Target, a KTSC domain-containing protein from Pseudonocardiaceae: MLVRRQAVSSTSIASVGYDAGSSTLEVEFRNGHVYQYLEVAKRVYWELMSSESVGAYLNREIRDQHEFRRVR
Starting binder, an antibody Fv with a heavy and a light variable domain: VH: EVKLVESGGGLVKPGGSLKLSCAASGFTLSDSFMSWVRQTADKRLEWVASIDNFGVIDYSGSVKGRFTISRDIARNILYLQMSSLRSEDTAMYYCARALTLRVALAYWGQGTLVTVSA VL: DVVVTQTPLSLPVSLGDQASISCRSSQSLVTRSGNTFLEWYLQKPGQSPKLLIYKVSNRYSGVPDRFSGSGSGTDFTLKISRVEAEDLGVYYCFQTTVDPDTFGGGTKLEIK

Prefixes tell the chains apart: H: marks the binder's heavy chain and L: its light chain, while a residue with no prefix belongs to the target. Numbers simply count along each chain as shown, so they will not match the usual antibody schemes.

The site centres on a helical stretch of the target from Lys42 to Ser50, with Ala20, Gly21, Glu61 and Gln65 also in helices, Tyr18 and Ser23 in strands, and Gln6, Glu39, Ala41 and His66 in loops. It offers a positive patch (Lys42 and Arg43), an aromatic pair (Tyr45 and Trp46) and acidic Glu47 and Glu61. In the starting model, H:Phe33, H:Asp52 and H:Arg102 lie against Trp46, H:Phe54 covers Gln6 and Met49, and H:Val56 meets Tyr45. H:Asp58, L:Asp99 and L:Asp101 all form salt bridges with Lys42. L:Thr31, L:Ser33 and L:Asn35 hydrogen-bond to Glu47, L:Phe37 rests on Arg43, and L:Arg32 reaches Glu61 and His66.

Every structure and every binding outcome here is a computer model's estimate; nothing was measured in a laboratory. Each mutant is built on the working design and replaces it only if its predicted binding is better.

Q: Is it true that H:phenylalanine 33 to valine with L:aspartate 99 to phenylalanine would leave binding to the target unaffected?
A: No, predicted binding would drop, and by a lot, so the working design stays as it is. H:Phe33, in CDR-H1, sits against Trp46. L:Asp99, in CDR-L3, contacts Lys42, pairs with its charge and hydrogen-bonds to its backbone. The model cannot place the mutant reliably, so its new contacts are unknown. A likely factor is that phenylalanine has no charge to offer Lys42, though the two mutations are not separated.

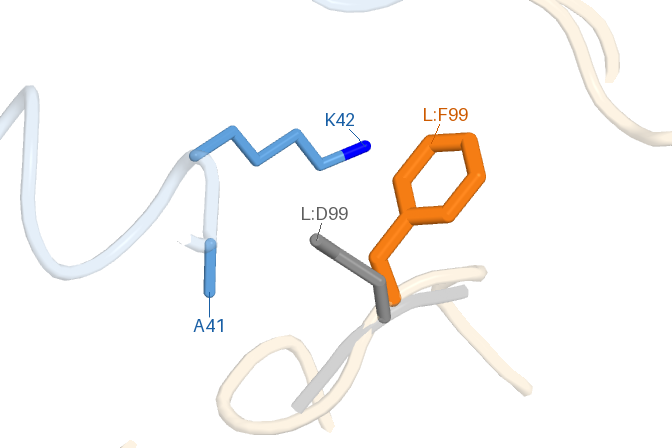
Close-up of L:aspartate 99 to phenylalanine, with the old side chain in gray, the new one in orange and the target's Ala41 and Lys42 in blue, the mutant being laid onto the earlier design's pose. Throughout, dashed lines are the polar contacts of just the one model drawn; the text goes by what most predictions agree on, which may be fewer bonds.

Q: Had H:isoleucine 57 to valine, H:aspartate 58 to serine and L:threonine 96 to valine been chosen, would the binder have held onto the target more firmly?
A: No, far less firmly, by the model's estimate, and none of the three is kept. H:Ile57 only grazes Ala20, but its neighbour H:Asp58 touches Ala20 and forms a salt bridge with Lys42. L:Thr96 hydrogen-bonds to Arg43 through both its backbone and its side chain. Again the mutant has no dependable placement. Serine is neutral and valine's side chain cannot hydrogen-bond, so losing polar partners for Lys42 and Arg43 may explain the drop; which loss matters more is open.

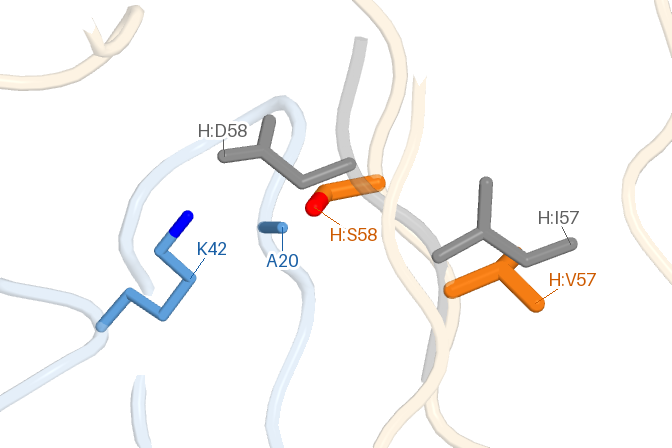
Close-up of H:aspartate 58 to serine and H:isoleucine 57 to valine, with the target's Ala20 and Lys42.

Q: quick q: does H:asparagine 53 to aspartate plus H:phenylalanine 54 to asparagine make the binder bind the target better?
A: Yes, predicted binding goes up, and both mutations join the working design. In CDR-H2, H:Phe54 lies over Gln6 and Met49. H:Asn54 keeps Gln6, gives up Met49 and hydrogen-bonds to Tyr45. H:Asp52 now hydrogen-bonds to Trp46, while L:Asp99 loses its salt bridge with Lys42. Residue 53 has no lasting contact before or after. The polar asparagine probably suits this mixed surface, but the pair was tried together.

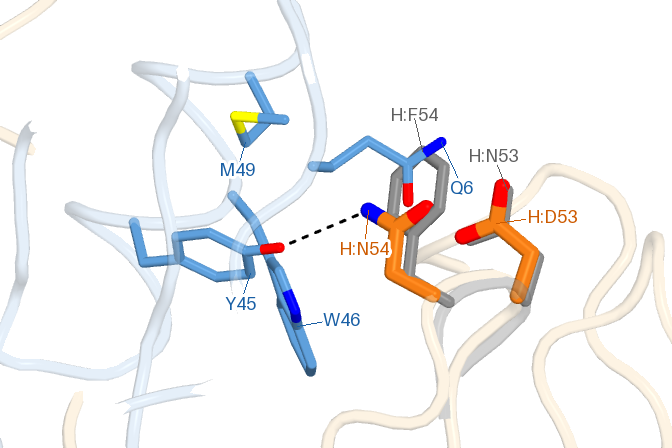
Close-up of H:phenylalanine 54 to asparagine and H:asparagine 53 to aspartate, with the target's Gln6, Tyr45, Trp46 and Met49.

Q: Can you tell me, please, whether binding to the target gets worse or better with the H:phenylalanine 33 to isoleucine, H:aspartate 58 to asparagine and L:serine 33 to threonine variant?
A: Much worse, most likely, on the model's reckoning, and the working design is unchanged. H:Ile33 still meets Trp46. H:Asn58 still meets Ala20 but loses both its contact and its salt bridge with Lys42. L:Thr33 actually gains, with a hydrogen bond to Glu47 and contacts to Tyr57 and Glu61, and L:Asp99 regains its salt bridge with Lys42. Asparagine is close to aspartate in size but uncharged, so the missing charge at H:58 is a plausible reason, not a proven one.

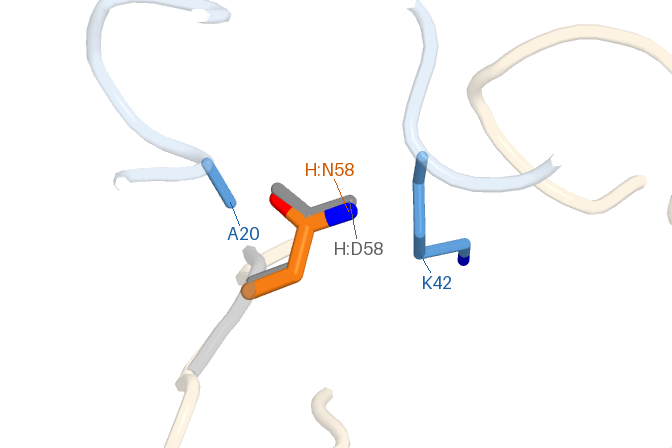
Close-up of H:aspartate 58 to asparagine, with the target's Ala20 and Lys42.

Q: What is the net effect on binding when the working design is altered to give the H:valine 56 to isoleucine, L:phenylalanine 37 to tyrosine and L:aspartate 99 to valine variant?
A: A large net loss in predicted binding, so all three are dropped. The model moves the binder to a different pose. H:Val56 had met Tyr45, but H:Ile56 lies against Asn59. L:Phe37 had rested on Arg43, but L:Tyr37 hydrogen-bonds to Glu67. L:Val99 has only faint contact with Arg63 and Asp64, where L:Asp99 had held Lys42. Valine cannot replace aspartate's polar hold on Lys42, which may contribute to the shift.

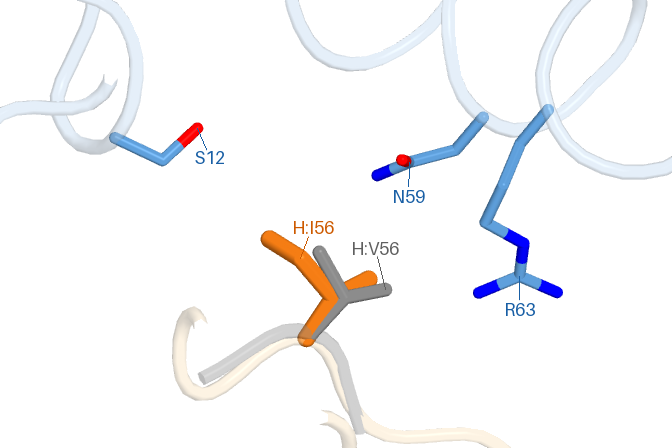
Close-up of H:valine 56 to isoleucine, with the target's Ser12, Asn59 and Arg63 and the old binder laid onto the new pose.

Q: How would you characterise the impact of H:asparagine 54 to isoleucine with H:valine 103 to serine on the bound state?
A: The bound state is predicted to be strongly destabilised, and the working design stands. H:Asn54 touches Gln6 and hydrogen-bonds to Tyr45, while H:Val103, in CDR-H3, makes no lasting contact. The mutant's pose is too uncertain to read new contacts from. Isoleucine's side chain cannot hydrogen-bond to Tyr45, which could account for part of the loss; the share due to H:Ser103 is unknown.

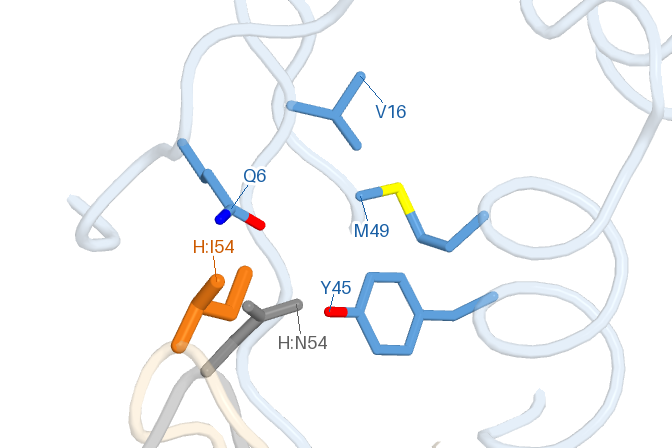
Close-up of H:asparagine 54 to isoleucine, with the target's Gln6, Val16, Tyr45 and Met49.

Q: Is it true that H:aspartate 52 to alanine, H:arginine 102 to lysine and L:serine 33 to asparagine would leave binding to the target unaffected?
A: No, predicted binding would drop steeply, and nothing is carried forward. The pose shifts somewhat. H:Asp52 had hydrogen-bonded to Trp46; H:Ala52 merely lies against it. H:Lys102 keeps the backbone hydrogen bond to Arg43 and the contact with Trp46, but sits near Lys42, which has the same charge. L:Asn33 leans on Glu47, which L:Ser33 had only grazed. Alanine's inability to replace the side-chain hydrogen bond is one likely cost among three untested separately.

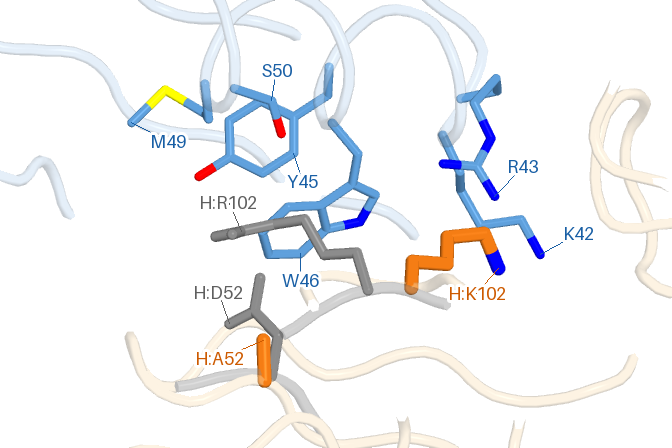
Close-up of H:arginine 102 to lysine and H:aspartate 52 to alanine, with the target's Lys42, Arg43, Tyr45, Trp46, Met49 and Ser50.

Q: Had H:asparagine 54 to phenylalanine, H:valine 56 to isoleucine and L:aspartate 101 to leucine been chosen, would the binder have held onto the target more firmly?
A: No, the model expects a far weaker hold, and the working design is kept. The first mutation restores the starting residue at H:54, in place of an asparagine that touches Gln6 and hydrogen-bonds to Tyr45. H:Val56 meets Tyr45, and L:Asp101 forms a salt bridge with Lys42. No trustworthy pose emerges for the mutant. Leucine has no charge to pair with Lys42, a probable contributor, but the three changes cannot be untangled.

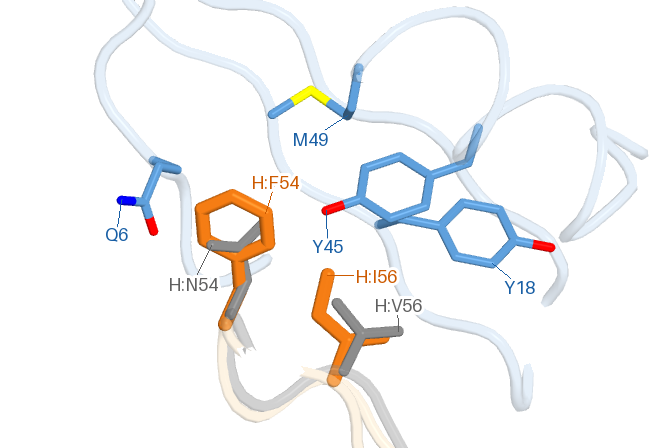
Close-up of H:asparagine 54 to phenylalanine and H:valine 56 to isoleucine, with the target's Gln6, Tyr18, Tyr45 and Met49, the mutant being laid onto the earlier design's pose.

Q: quick q: does H:phenylalanine 33 to tryptophan with L:aspartate 99 to asparagine and L:aspartate 101 to glycine make the binder bind the target better?
A: No, it is predicted to bind far worse, and the working design does not change. H:Phe33 lies on Trp46, L:Asp99 holds Lys42 by contact and a hydrogen bond to its backbone, and L:Asp101 pairs with its charge. Where the new side chains would settle is unclear. Two negative charges disappear beside a positive lysine, which plausibly hurts; whether the larger tryptophan also does harm cannot be told.

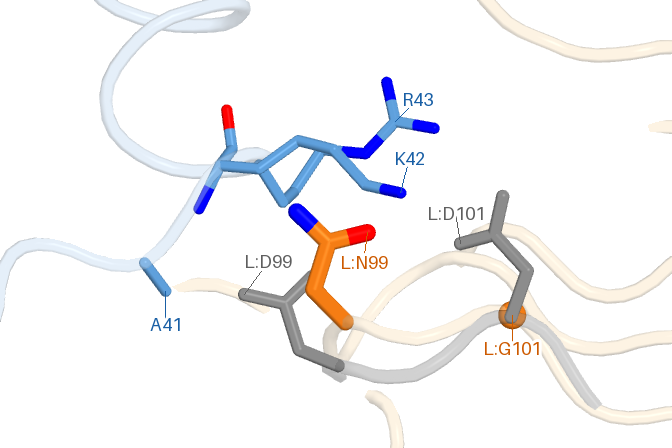
Close-up of L:aspartate 99 to asparagine and L:aspartate 101 to glycine, with the target's Ala41, Lys42 and Arg43, the mutant being laid onto the earlier design's pose.

Q: Can you tell me, please, whether binding to the target gets worse or better with the H:valine 56 to serine and L:phenylalanine 37 to glutamate variant?
A: Much worse, most likely, if the model is right, so both are discarded. H:Val56 touches Tyr45, and L:Phe37 touches Arg43. The mutant's placement is not reliable enough to show what replaces them. Serine is smaller and more polar than valine, so weaker contact with Tyr45 is a reasonable guess. Glutamate might have been expected to suit Arg43, yet that charge match does not rescue the pair.

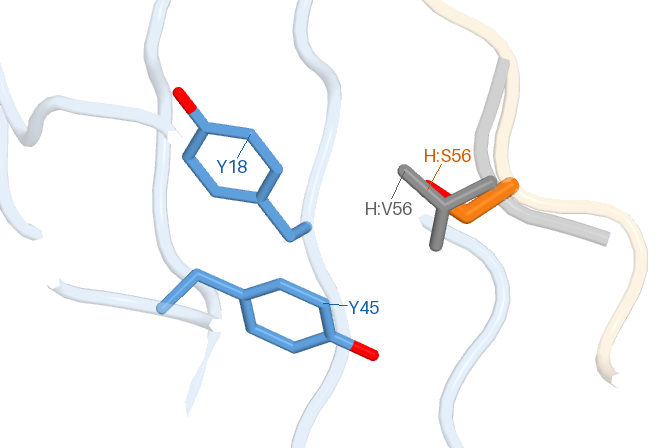
Close-up of H:valine 56 to serine, with the target's Tyr18 and Tyr45, the mutant being laid onto the earlier design's pose.

Q: What is the net effect on binding when the working design is altered to give the H:leucine 101 to aspartate, L:threonine 31 to arginine and L:phenylalanine 37 to tyrosine variant?
A: A net gain in predicted binding, and all three mutations are carried forward. L:Tyr37 keeps the contact with Arg43 and adds contact and a hydrogen bond with Glu47. L:Arg31 stays on Arg43 but loses Glu47, and H:Asp101 just brushes Ser50. L:Arg32 gains a salt bridge with Glu61 while giving up Val44, His66 and a hydrogen bond to Glu61's backbone. Tyrosine's hydroxyl, absent from phenylalanine, probably helps at Glu47, though the gain belongs to the trio.

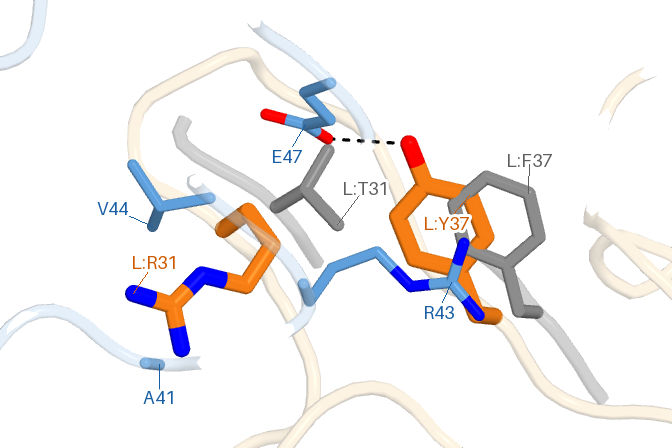
Close-up of L:threonine 31 to arginine and L:phenylalanine 37 to tyrosine, with the target's Ala41, Arg43, Val44 and Glu47.

Q: How would you characterise the impact of H:valine 56 to proline with L:aspartate 99 to serine on the bound state?
A: The bound state is predicted to be heavily destabilised, and the working design remains. H:Val56 meets Tyr45; L:Asp99 touches Ala41 and Lys42 and hydrogen-bonds to the lysine's backbone. The model offers no dependable pose for the mutant. Proline is rigid and may disturb the CDR-H2 loop, while serine lacks aspartate's charge. Either could matter, and the result does not separate them.

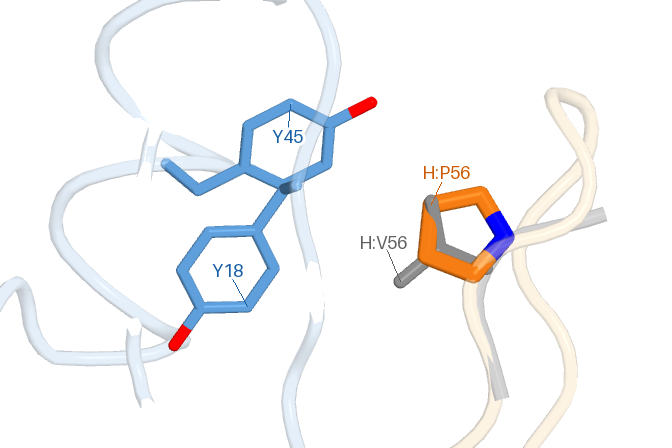
Close-up of H:valine 56 to proline, with the target's Tyr18 and Tyr45.

Q: Is it true that L:asparagine 35 to lysine with L:tyrosine 37 to phenylalanine would leave binding to the target unaffected?
A: No, predicted binding would drop sharply, and L:Tyr37 stays in the working design. L:Asn35 and L:Tyr37 both hydrogen-bond to Glu47. L:Lys35 only skims that glutamate despite its opposite charge, and L:Phe37 retains Arg43 alone. L:Arg32 regains a hydrogen bond to Glu61's backbone, which does not make up the difference. Losing both hydrogen bonds to Glu47 is the likeliest explanation.

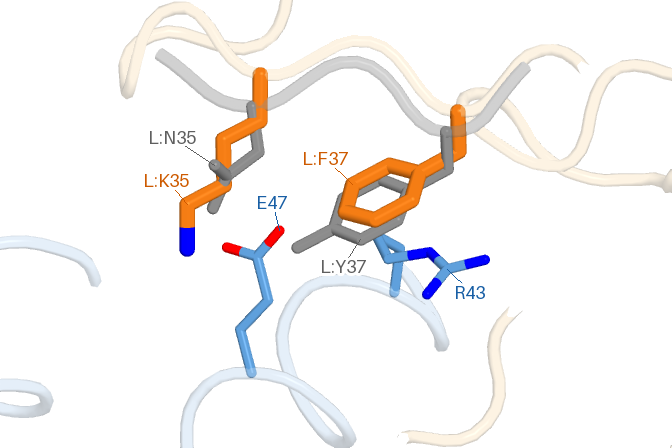
Close-up of L:tyrosine 37 to phenylalanine and L:asparagine 35 to lysine, with the target's Arg43 and Glu47.

Q: Had H:aspartate 58 to lysine and L:tyrosine 37 to threonine been chosen, would the binder have held onto the target more firmly?
A: No, much less firmly, the model predicts, and neither is adopted. The binder settles in a different pose. H:Asp58 had touched Ala20 and paired with Lys42; H:Lys58 instead pairs with Asp64 and sits near like-charged Arg63. L:Thr37 has no lasting contact, where L:Tyr37 had held Arg43 and Glu47. Lysine at H:58 would probably repel Lys42, which may help push the binder away from its former pose.

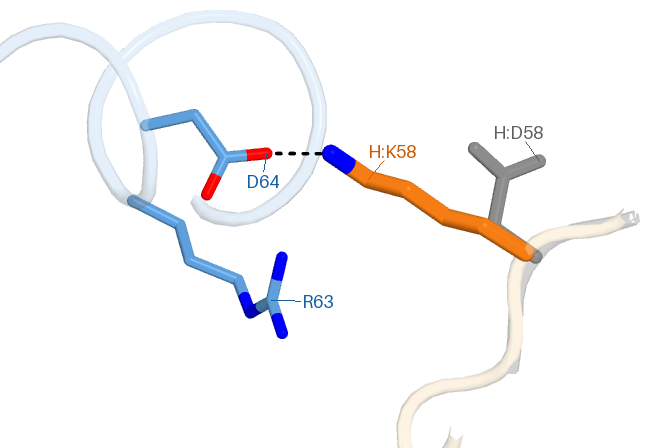
Close-up of H:aspartate 58 to lysine, with the target's Arg63 and Asp64 and the old binder laid onto the new pose.

Q: quick q: does H:alanine 98 to isoleucine with H:valine 103 to leucine and L:arginine 31 to threonine make the binder bind the target better?
A: Yes, predicted binding goes up, and all three enter the working design. H:Ile98 now reaches Trp46, which H:Ala98 did not. H:Leu103 touches Arg43, Trp46 and Glu47 and gains a backbone hydrogen bond to Arg43, where H:Val103 had only grazed that residue. L:Thr31 meets Val44 instead of Arg43. The pose shifts, costing H:Asp52, H:Asn54 and H:Arg102 one hydrogen bond each, but L:Arg32 gains a salt bridge with Glu39. Larger nonpolar side chains around Trp46 plausibly drive the gain, though L:Thr31 came with them.

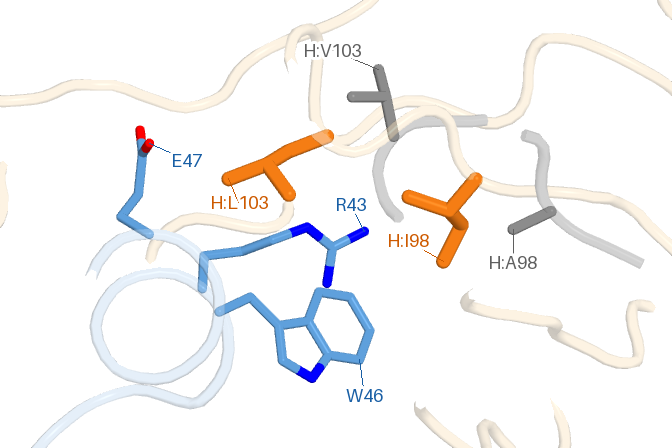
Close-up of H:valine 103 to leucine and H:alanine 98 to isoleucine, with the target's Arg43, Trp46 and Glu47.

The working design is now the best of the run, with predicted binding far better than the start's: VH: EVKLVESGGGLVKPGGSLKLSCAASGFTLSDSFMSWVRQTADKRLEWVASIDDNGVIDYSGSVKGRFTISRDIARNILYLQMSSLRSEDTAMYYCARILTDRLALAYWGQGTLVTVSA VL: DVVVTQTPLSLPVSLGDQASISCRSSQSLVTRSGNTYLEWYLQKPGQSPKLLIYKVSNRYSGVPDRFSGSGSGTDFTLKISRVEAEDLGVYYCFQTTVDPDTFGGGTKLEIK

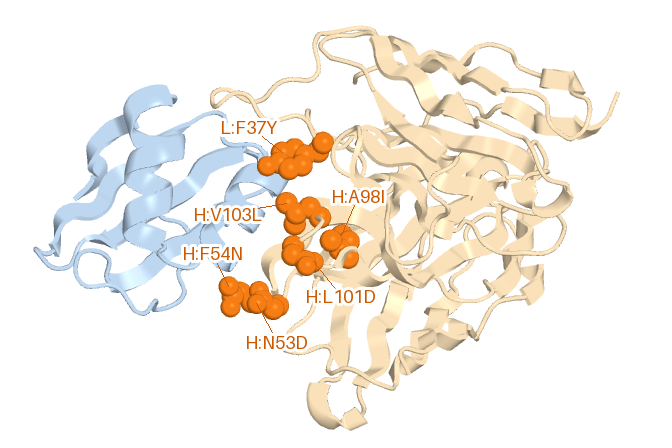
The whole final complex, with the target in pale blue, the binder in pale orange and the side chains that differ from the start as orange spheres.

What does this target want from a binder? The predictions favor negative charge facing Lys42 and Arg43: aspartate at H:58, L:99 and L:101. Every replacement tried there accompanies a large predicted loss, although always alongside other mutations. L:Thr96 also serves Arg43, and its one replacement, valine, came in a losing group.

Around Trp46 they favor nonpolar bulk, with phenylalanine at H:33, isoleucine at H:98 and leucine at H:103, beside aspartate at H:52. Valine at H:56 suits the tyrosines, Tyr18 and Tyr45; isoleucine, serine and proline there all sit in losing groups. At H:54, asparagine is favored over phenylalanine and isoleucine.

Glu47 calls for hydrogen-bonding or positive partners: tyrosine at L:37, whose hydroxyl looks useful, and L:Lys55, which forms a salt bridge with it in the final model. L:Arg32 answers the acidic Glu39. Position L:31 seems less decisive, since arginine and threonine each arrived in a predicted improvement.

What to avoid, on this evidence, is neutral or positive side chains facing Lys42, greasy ones at H:54, and the loss of polar contacts with Glu47. Because nearly every mutation was tried in company, these are leanings to test one at a time, not settled rules.